Q: What is the target, and where is the binder meant to sit?

A: It is YusE, a thioredoxin-like protein from Sporolactobacillaceae. The site is a mostly helical surface with both hydrophobic and polar side chains.

Q: The target's sequence is: MKDLSVEAYETMSEDGVVGLFFKTPFCGTCQLAEQLLNLTFQALDGKGTPTYMCRAGEWEEYLSEWRIESVPCLIFVKDGQVLEKLYAFESVTKLYQLYQHYQ

The starting design, an 86-residue minibinder, is: GPANKEELKRRVLDFVDDYADDDDPDDDDVEKAIELAEQLEEVFKDDGDKRIILEQAEDAKQFLRENGPSAFKEVAKIVRALLKRL

Predicted starting complex, target first:
């Protein structure tokens, strides 16, 4: 999962949905969520919505605007609009279905 | 033992890969997949460092049981990813 800076996001020319995964360093629940996401990406075999890792400390203005209340958090965004917000990373099966929905 | 674990992983992978050429799984395919998943869980039951992977395998098995053959292709892709970590 590639790291995405705020500047890179703001200059991004992506027309579709993108996934943004917010985390902090030394967060155990973030580590588990990231592990489940990476397994999900392997199962999707490169066919899922592009998803980026976002360091929550870099994104404070966006976290406030988008009302992201805790980490870990995964959002799907199109044209600056949040389509879905996920705080509970329950299983690879459920994450896989979520990613298929936004294909 | 370790030879049994590697042999079972190979059988599961072979089963999943044979599915790649079959677009019409049936109830017998689902039953076989569930049996293989149960064998995998039993053989790895004492491997605590694999607990997260085995929990995801159990979840995928339950999803397949609940949804039947229509979920087979999705579960096969998930199980293939899990086997790479097991």

How do they meet?

A: Every structure and binding outcome here is a prediction from a modeled interface, not a measurement. On binder helix 3, I52, I53, Q56, D59 and F63 meet target L32, L36, L39, S91, V92, T93 and Q97. On helix 4, E74, I78, A81 and L82 cover target L39, Q42, A43, V92, T93 and Y96. Each candidate is built on, and compared with, the best design so far, called the baseline.

Q: If I drop I52Y/K77F from the panel, do I miss a better predicted binder?

A: No, drop it; predicted binding declines sharply. Binder I52 rests against target L32, while K77 only grazes target A43 and Y96. With both aromatics, the candidate has no reliable placement. Crowding is possible, but neither substitution can be singled out.

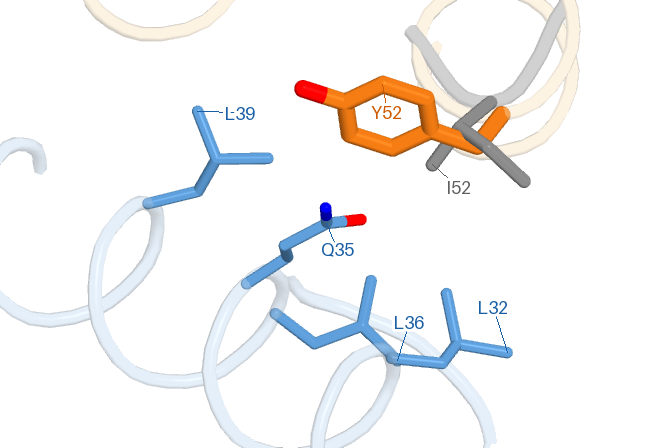
I52Y is shown near target L32, Q35, L36 and L39, with the old side chain gray, the new one orange and target residues blue. In every panel, a dashed line is a polar contact in that particular model; the discussion ignores those that don't recur across predictions.

Q: Would Q56W/A81H be expected to bind better or worse than the baseline?

A: Far worse, by prediction. Binder Q56 lies against target L36 and V92 and hydrogen-bonds to the V92 backbone, while A81 sits against target Q42 and A43. The new contacts are uncertain, but either ring may be too bulky.

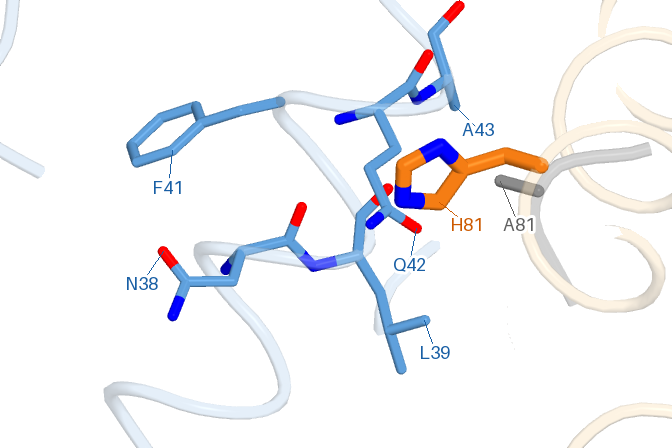
A81H is laid onto the baseline pose beside target N38, L39, F41, Q42 and A43.

Q: Is predicted binding enhanced by F63M?

A: No, it is greatly diminished in the model. The binder's F63 ring covers target T93 and Q97, and methionine yields no dependable pose. A flexible chain, though still hydrophobic, probably cannot replace that broad, flat surface.

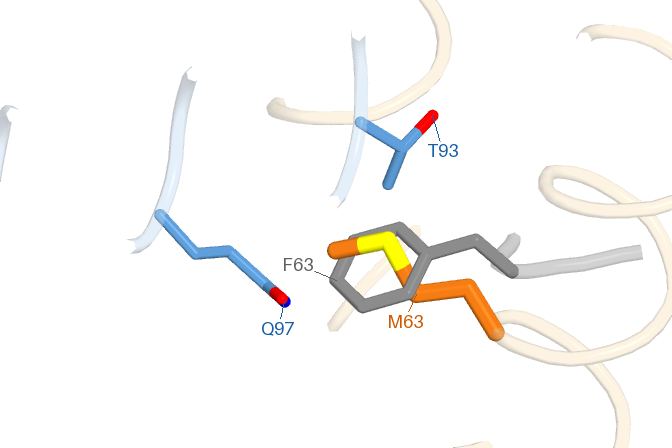
F63M is shown with target T93 and Q97.

Q: Can you tell me whether I78Y/L82V improves the computed affinity?

A: No, computed affinity drops steeply. Binder I78 nestles among target V92, T93 and Y96, and L82 meets target L39. Tyrosine adds bulk and valine shortens reach, so either could spoil the fit, though the candidate's contacts are unresolved.

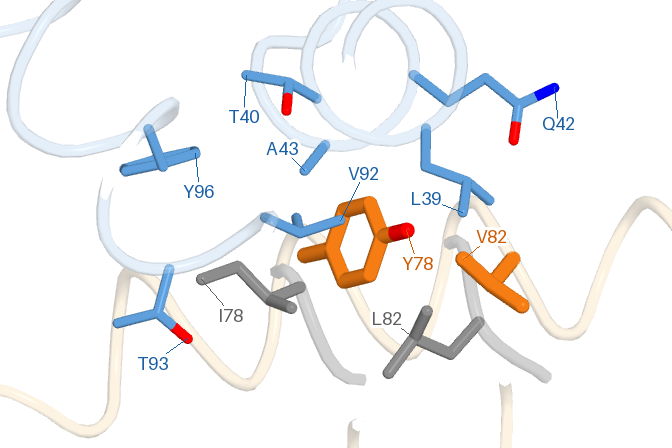
I78Y/L82V is laid onto the baseline pose beside target L39, T40, Q42, A43, V92, T93 and Y96.

Q: If we swap in D26T/K77R, does the modeled binder hold on any differently?

A: Not really; its predicted hold is about the same, so neither substitution is kept. Binder position 26, in a loop, makes no lasting target contact either way. R77 keeps lysine's positive charge and likewise just brushes target A43 and Y96.

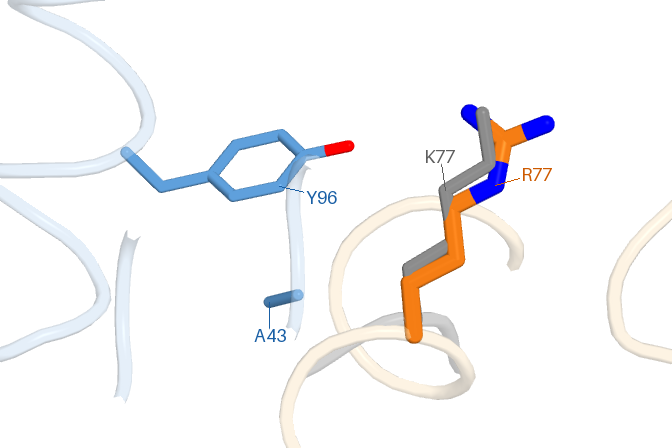
K77R is shown with target A43 and Y96.

Q: Would leaving out L82D/R85M mean missing a better predicted binder?

A: No, leave it out; predicted binding falls a long way. Binder L82 leans on target L39, whereas R85 only skims target L39 and Q42. No trustworthy pose emerges afterward. Putting a charge against a leucine is a plausible cause, although the methionine may contribute.

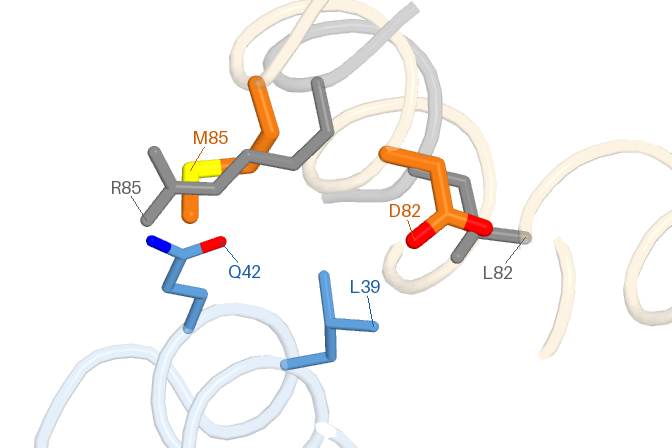
L82D/R85M is laid onto the baseline pose beside target L39 and Q42.

Q: Is I78M predicted to bind better or worse than the baseline?

A: Much worse, in the model. The binder's contacts with target V92, T93 and Y96 give way to an uncertain placement. This suggests that hydrophobicity alone is not enough at position 78.

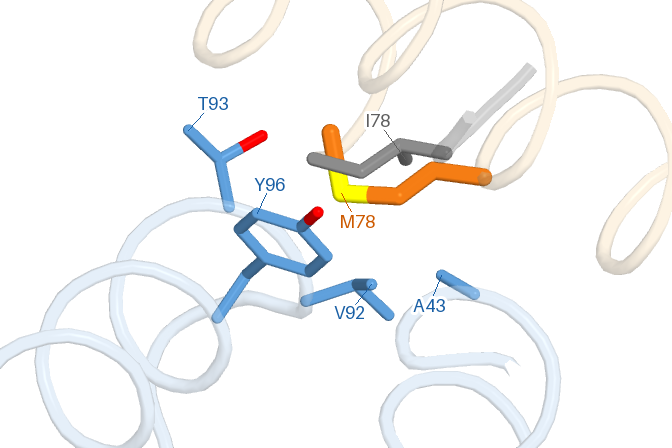
I78M is shown with target A43, V92, T93 and Y96.

Q: Does Q56V enhance modeled binding?

A: No, modeled binding is greatly diminished. Valine loses glutamine's contact with target L36 and its hydrogen bond to the V92 backbone, and scarcely reaches target L39 and V92. Elsewhere, binder I52 gains target L36 and binder D59 bonds to the target backbone at V92 and T93, but binder I53 loses target L39. The gains apparently cannot make up for glutamine's reach and polar tip.

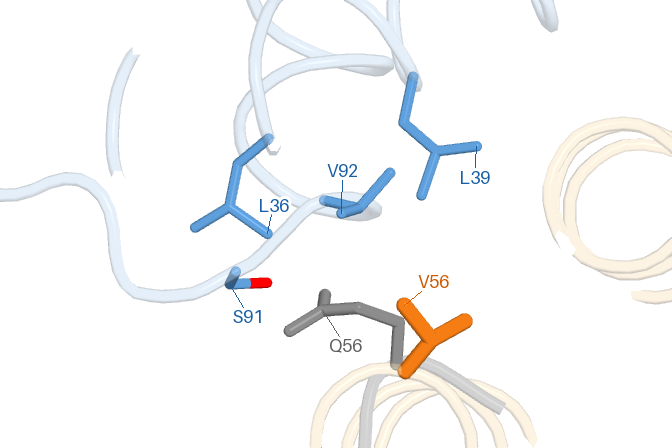
Q56V is shown with target L36, L39, S91 and V92.

Q: Does I78L improve the predicted affinity?

A: No, predicted affinity drops sharply, and the binder cannot be placed with confidence. Leucine matches isoleucine in size but branches farther from the backbone, so the patch formed by target V92, T93 and Y96 seems sensitive to shape.

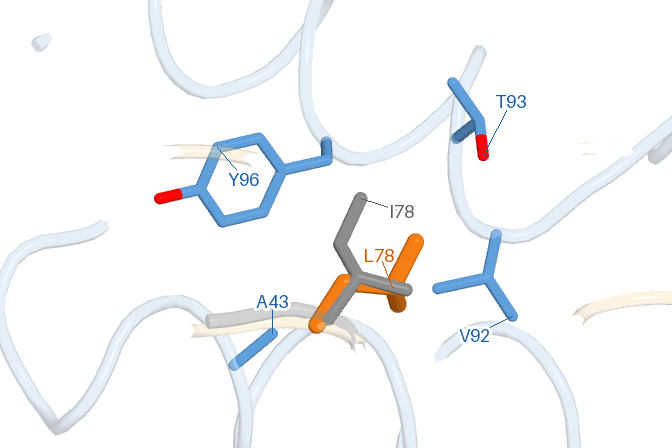
I78L is shown with target A43, V92, T93 and Y96.

Q: With E74Y swapped in, is the binder expected to hold on differently?

A: Yes, its predicted hold weakens. Binder E74 touches target Y96; tyrosine keeps that contact and adds target Q97, while binder R85 gains a hydrogen bond to target Q42. These added contacts do not explain the decline.

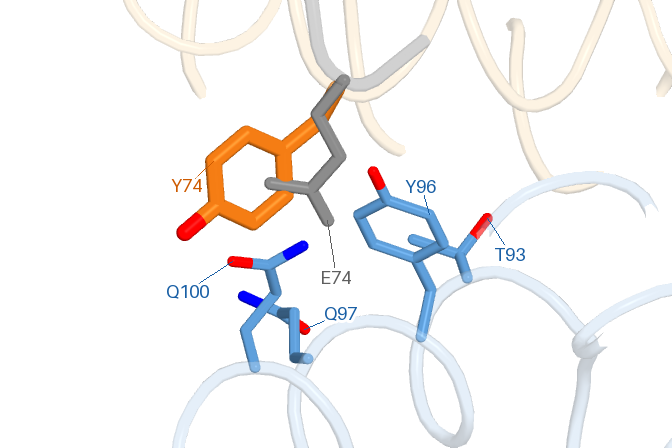
E74Y is shown with target T93, Y96, Q97 and Q100.

Q: Suppose I drop I78F/A81N. Am I losing a better predicted binder?

A: No, predicted binding declines steeply. Binder I78 fits against target V92, T93 and Y96, and A81 against target Q42 and A43. Both replacements are larger and might overfill those spaces, but there is no credible pose to show it.

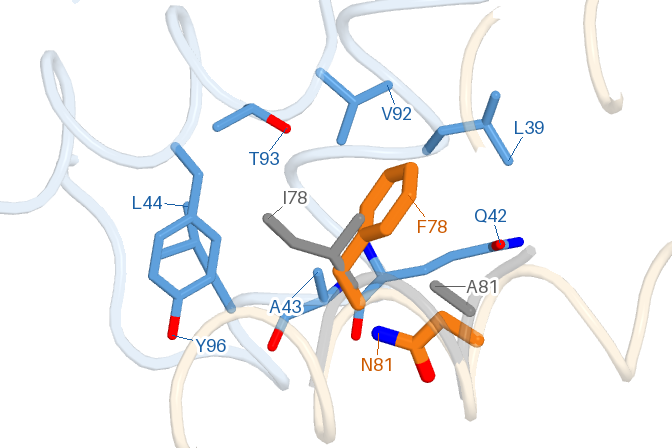
I78F/A81N is laid onto the baseline pose beside target L39, Q42, A43, L44, V92, T93 and Y96.

Q: Would E74R bind better or worse in the model?

A: Neither; predicted binding is about the same, and the baseline stands. Arginine keeps the contact with target Y96 and adds a hydrogen bond to target Q100. Tolerance of this reversal suggests that the sign of the charge matters little here.

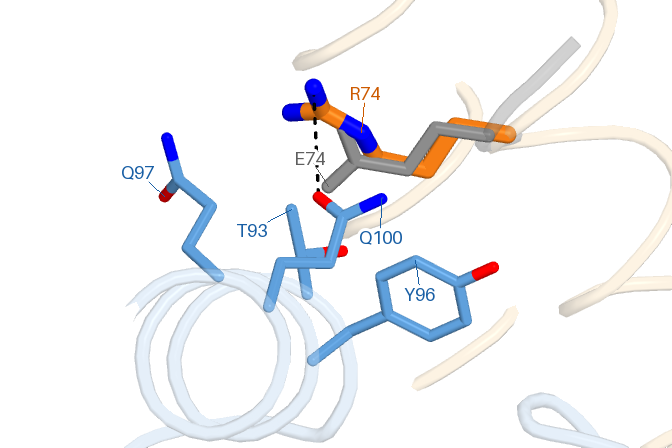
E74R is shown with target T93, Y96, Q97 and Q100.

Q: Is computed binding enhanced by D59F/I78T?

A: No, computed binding is much diminished, with no settled pose. Binder D59 touches target S91 and hydrogen-bonds to S91 and T93, bonds that a phenylalanine side chain cannot make. Threonine offers target V92, T93 and Y96 less hydrophobic surface than isoleucine does. Either loss could be responsible.

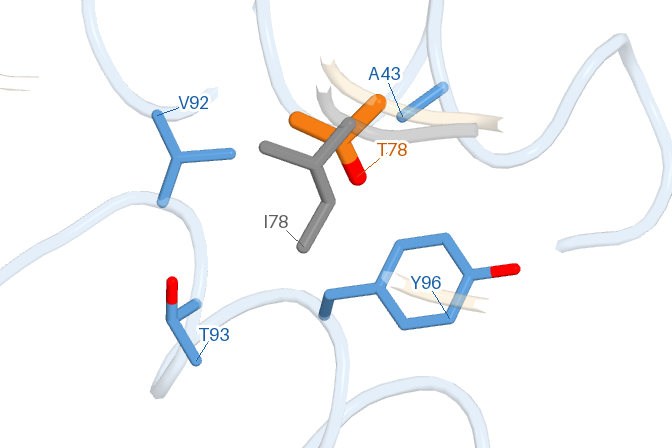
I78T is laid onto the baseline pose beside target A43, V92, T93 and Y96.

Q: Tell me whether D59G improves the expected affinity.

A: No, expected affinity drops greatly, and the placement becomes unreliable. Glycine removes the side chain that bonds to target S91 and T93. It may also loosen binder helix 3, and this candidate cannot separate the two effects.

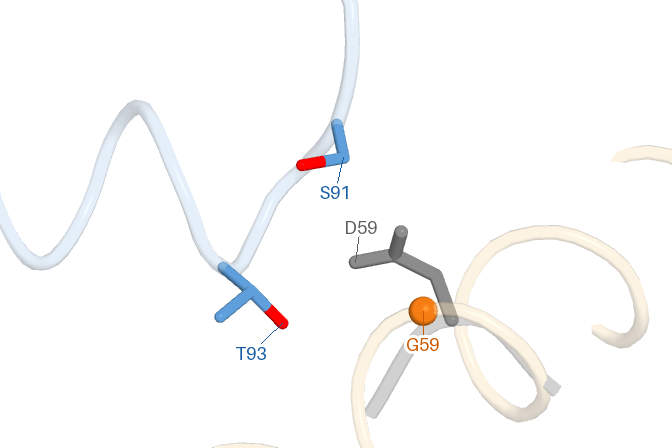
D59G is shown with target S91 and T93.

Q: If we swap in A33L/S70K, does the predicted hold change?

A: Yes, the binder is predicted to hold on better, and this candidate becomes the baseline. Neither position 33 on binder helix 2 nor position 70 on helix 4 steadily touches the target, before or after, so contacts do not explain the gain. An effect on the binder's own fold is conceivable, but neither substitution can be credited alone.

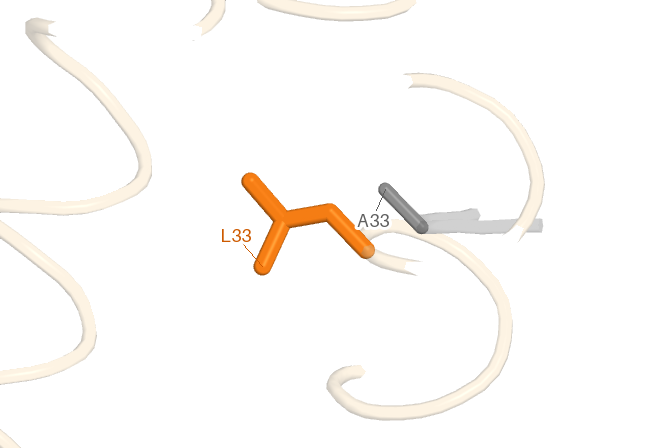
A33L is shown, with no target residue near enough to be drawn.

Q: If I drop E74M from the panel, do I miss a better predicted binder?

A: Yes, keep it; it is predicted to bind better and joins the baseline. With A33L/S70K in place, binder E74 rests against target Y96 and Q100, whereas methionine lies across target T93, Y96 and Q97. A flexible, nonpolar chain may settle there better than charged glutamate or arginine, or a rigid tyrosine ring, though E74R and E74Y are built on the starting design.

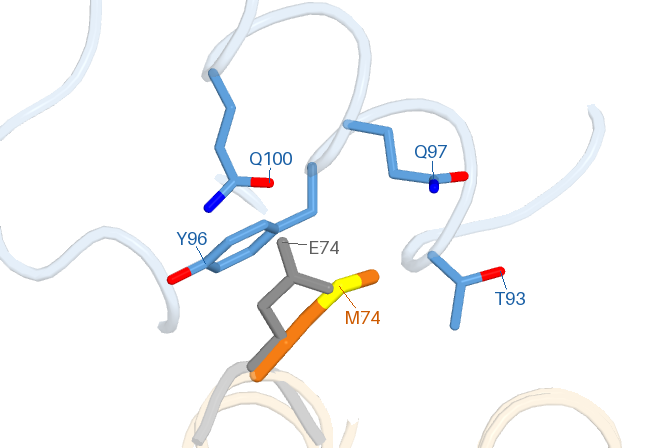
E74M is shown with target T93, Y96, Q97 and Q100.

Q: Which design is best overall?

A: The one carrying A33L/S70K/E74M, which is predicted to bind far better than the start and has a confidently modeled interface. Its sequence is: GPANKEELKRRVLDFVDDYADDDDPDDDDVEKLIELAEQLEEVFKDDGDKRIILEQAEDAKQFLRENGPKAFKMVAKIVRALLKRL

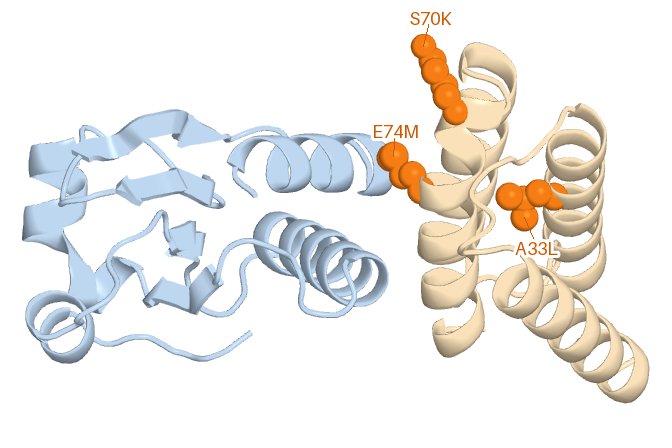
The whole final complex is shown with the target pale blue, the binder pale orange and the A33L/S70K/E74M side chains as orange spheres.

Q: So what does this target want from a binder?

A: On binder helix 3, the predictions favor Q56 reaching the target V92 backbone, D59 hydrogen-bonding to target T93, and the F63 ring over target T93 and Q97. On helix 4, they favor isoleucine's particular shape at 78, against target V92, T93 and Y96, with flexible, nonpolar M74 nearby.

The favored design also keeps hydrophobic I52 on target L32, I53 and L82 on target L39, and small A81 by target Q42 and A43, though none of these is varied alone. Binder K84 and R85 meet target Q42, and L33 and K70 come as a pair without steady target contact.

The predictions argue against valine at binder position 56, glycine at 59, methionine at 63, tyrosine at 74, and even conservative replacements at 78. More tentatively, since the evidence comes from paired substitutions, they disfavor extra bulk at 52, 56 or 81 and a shorter or charged side chain at 82.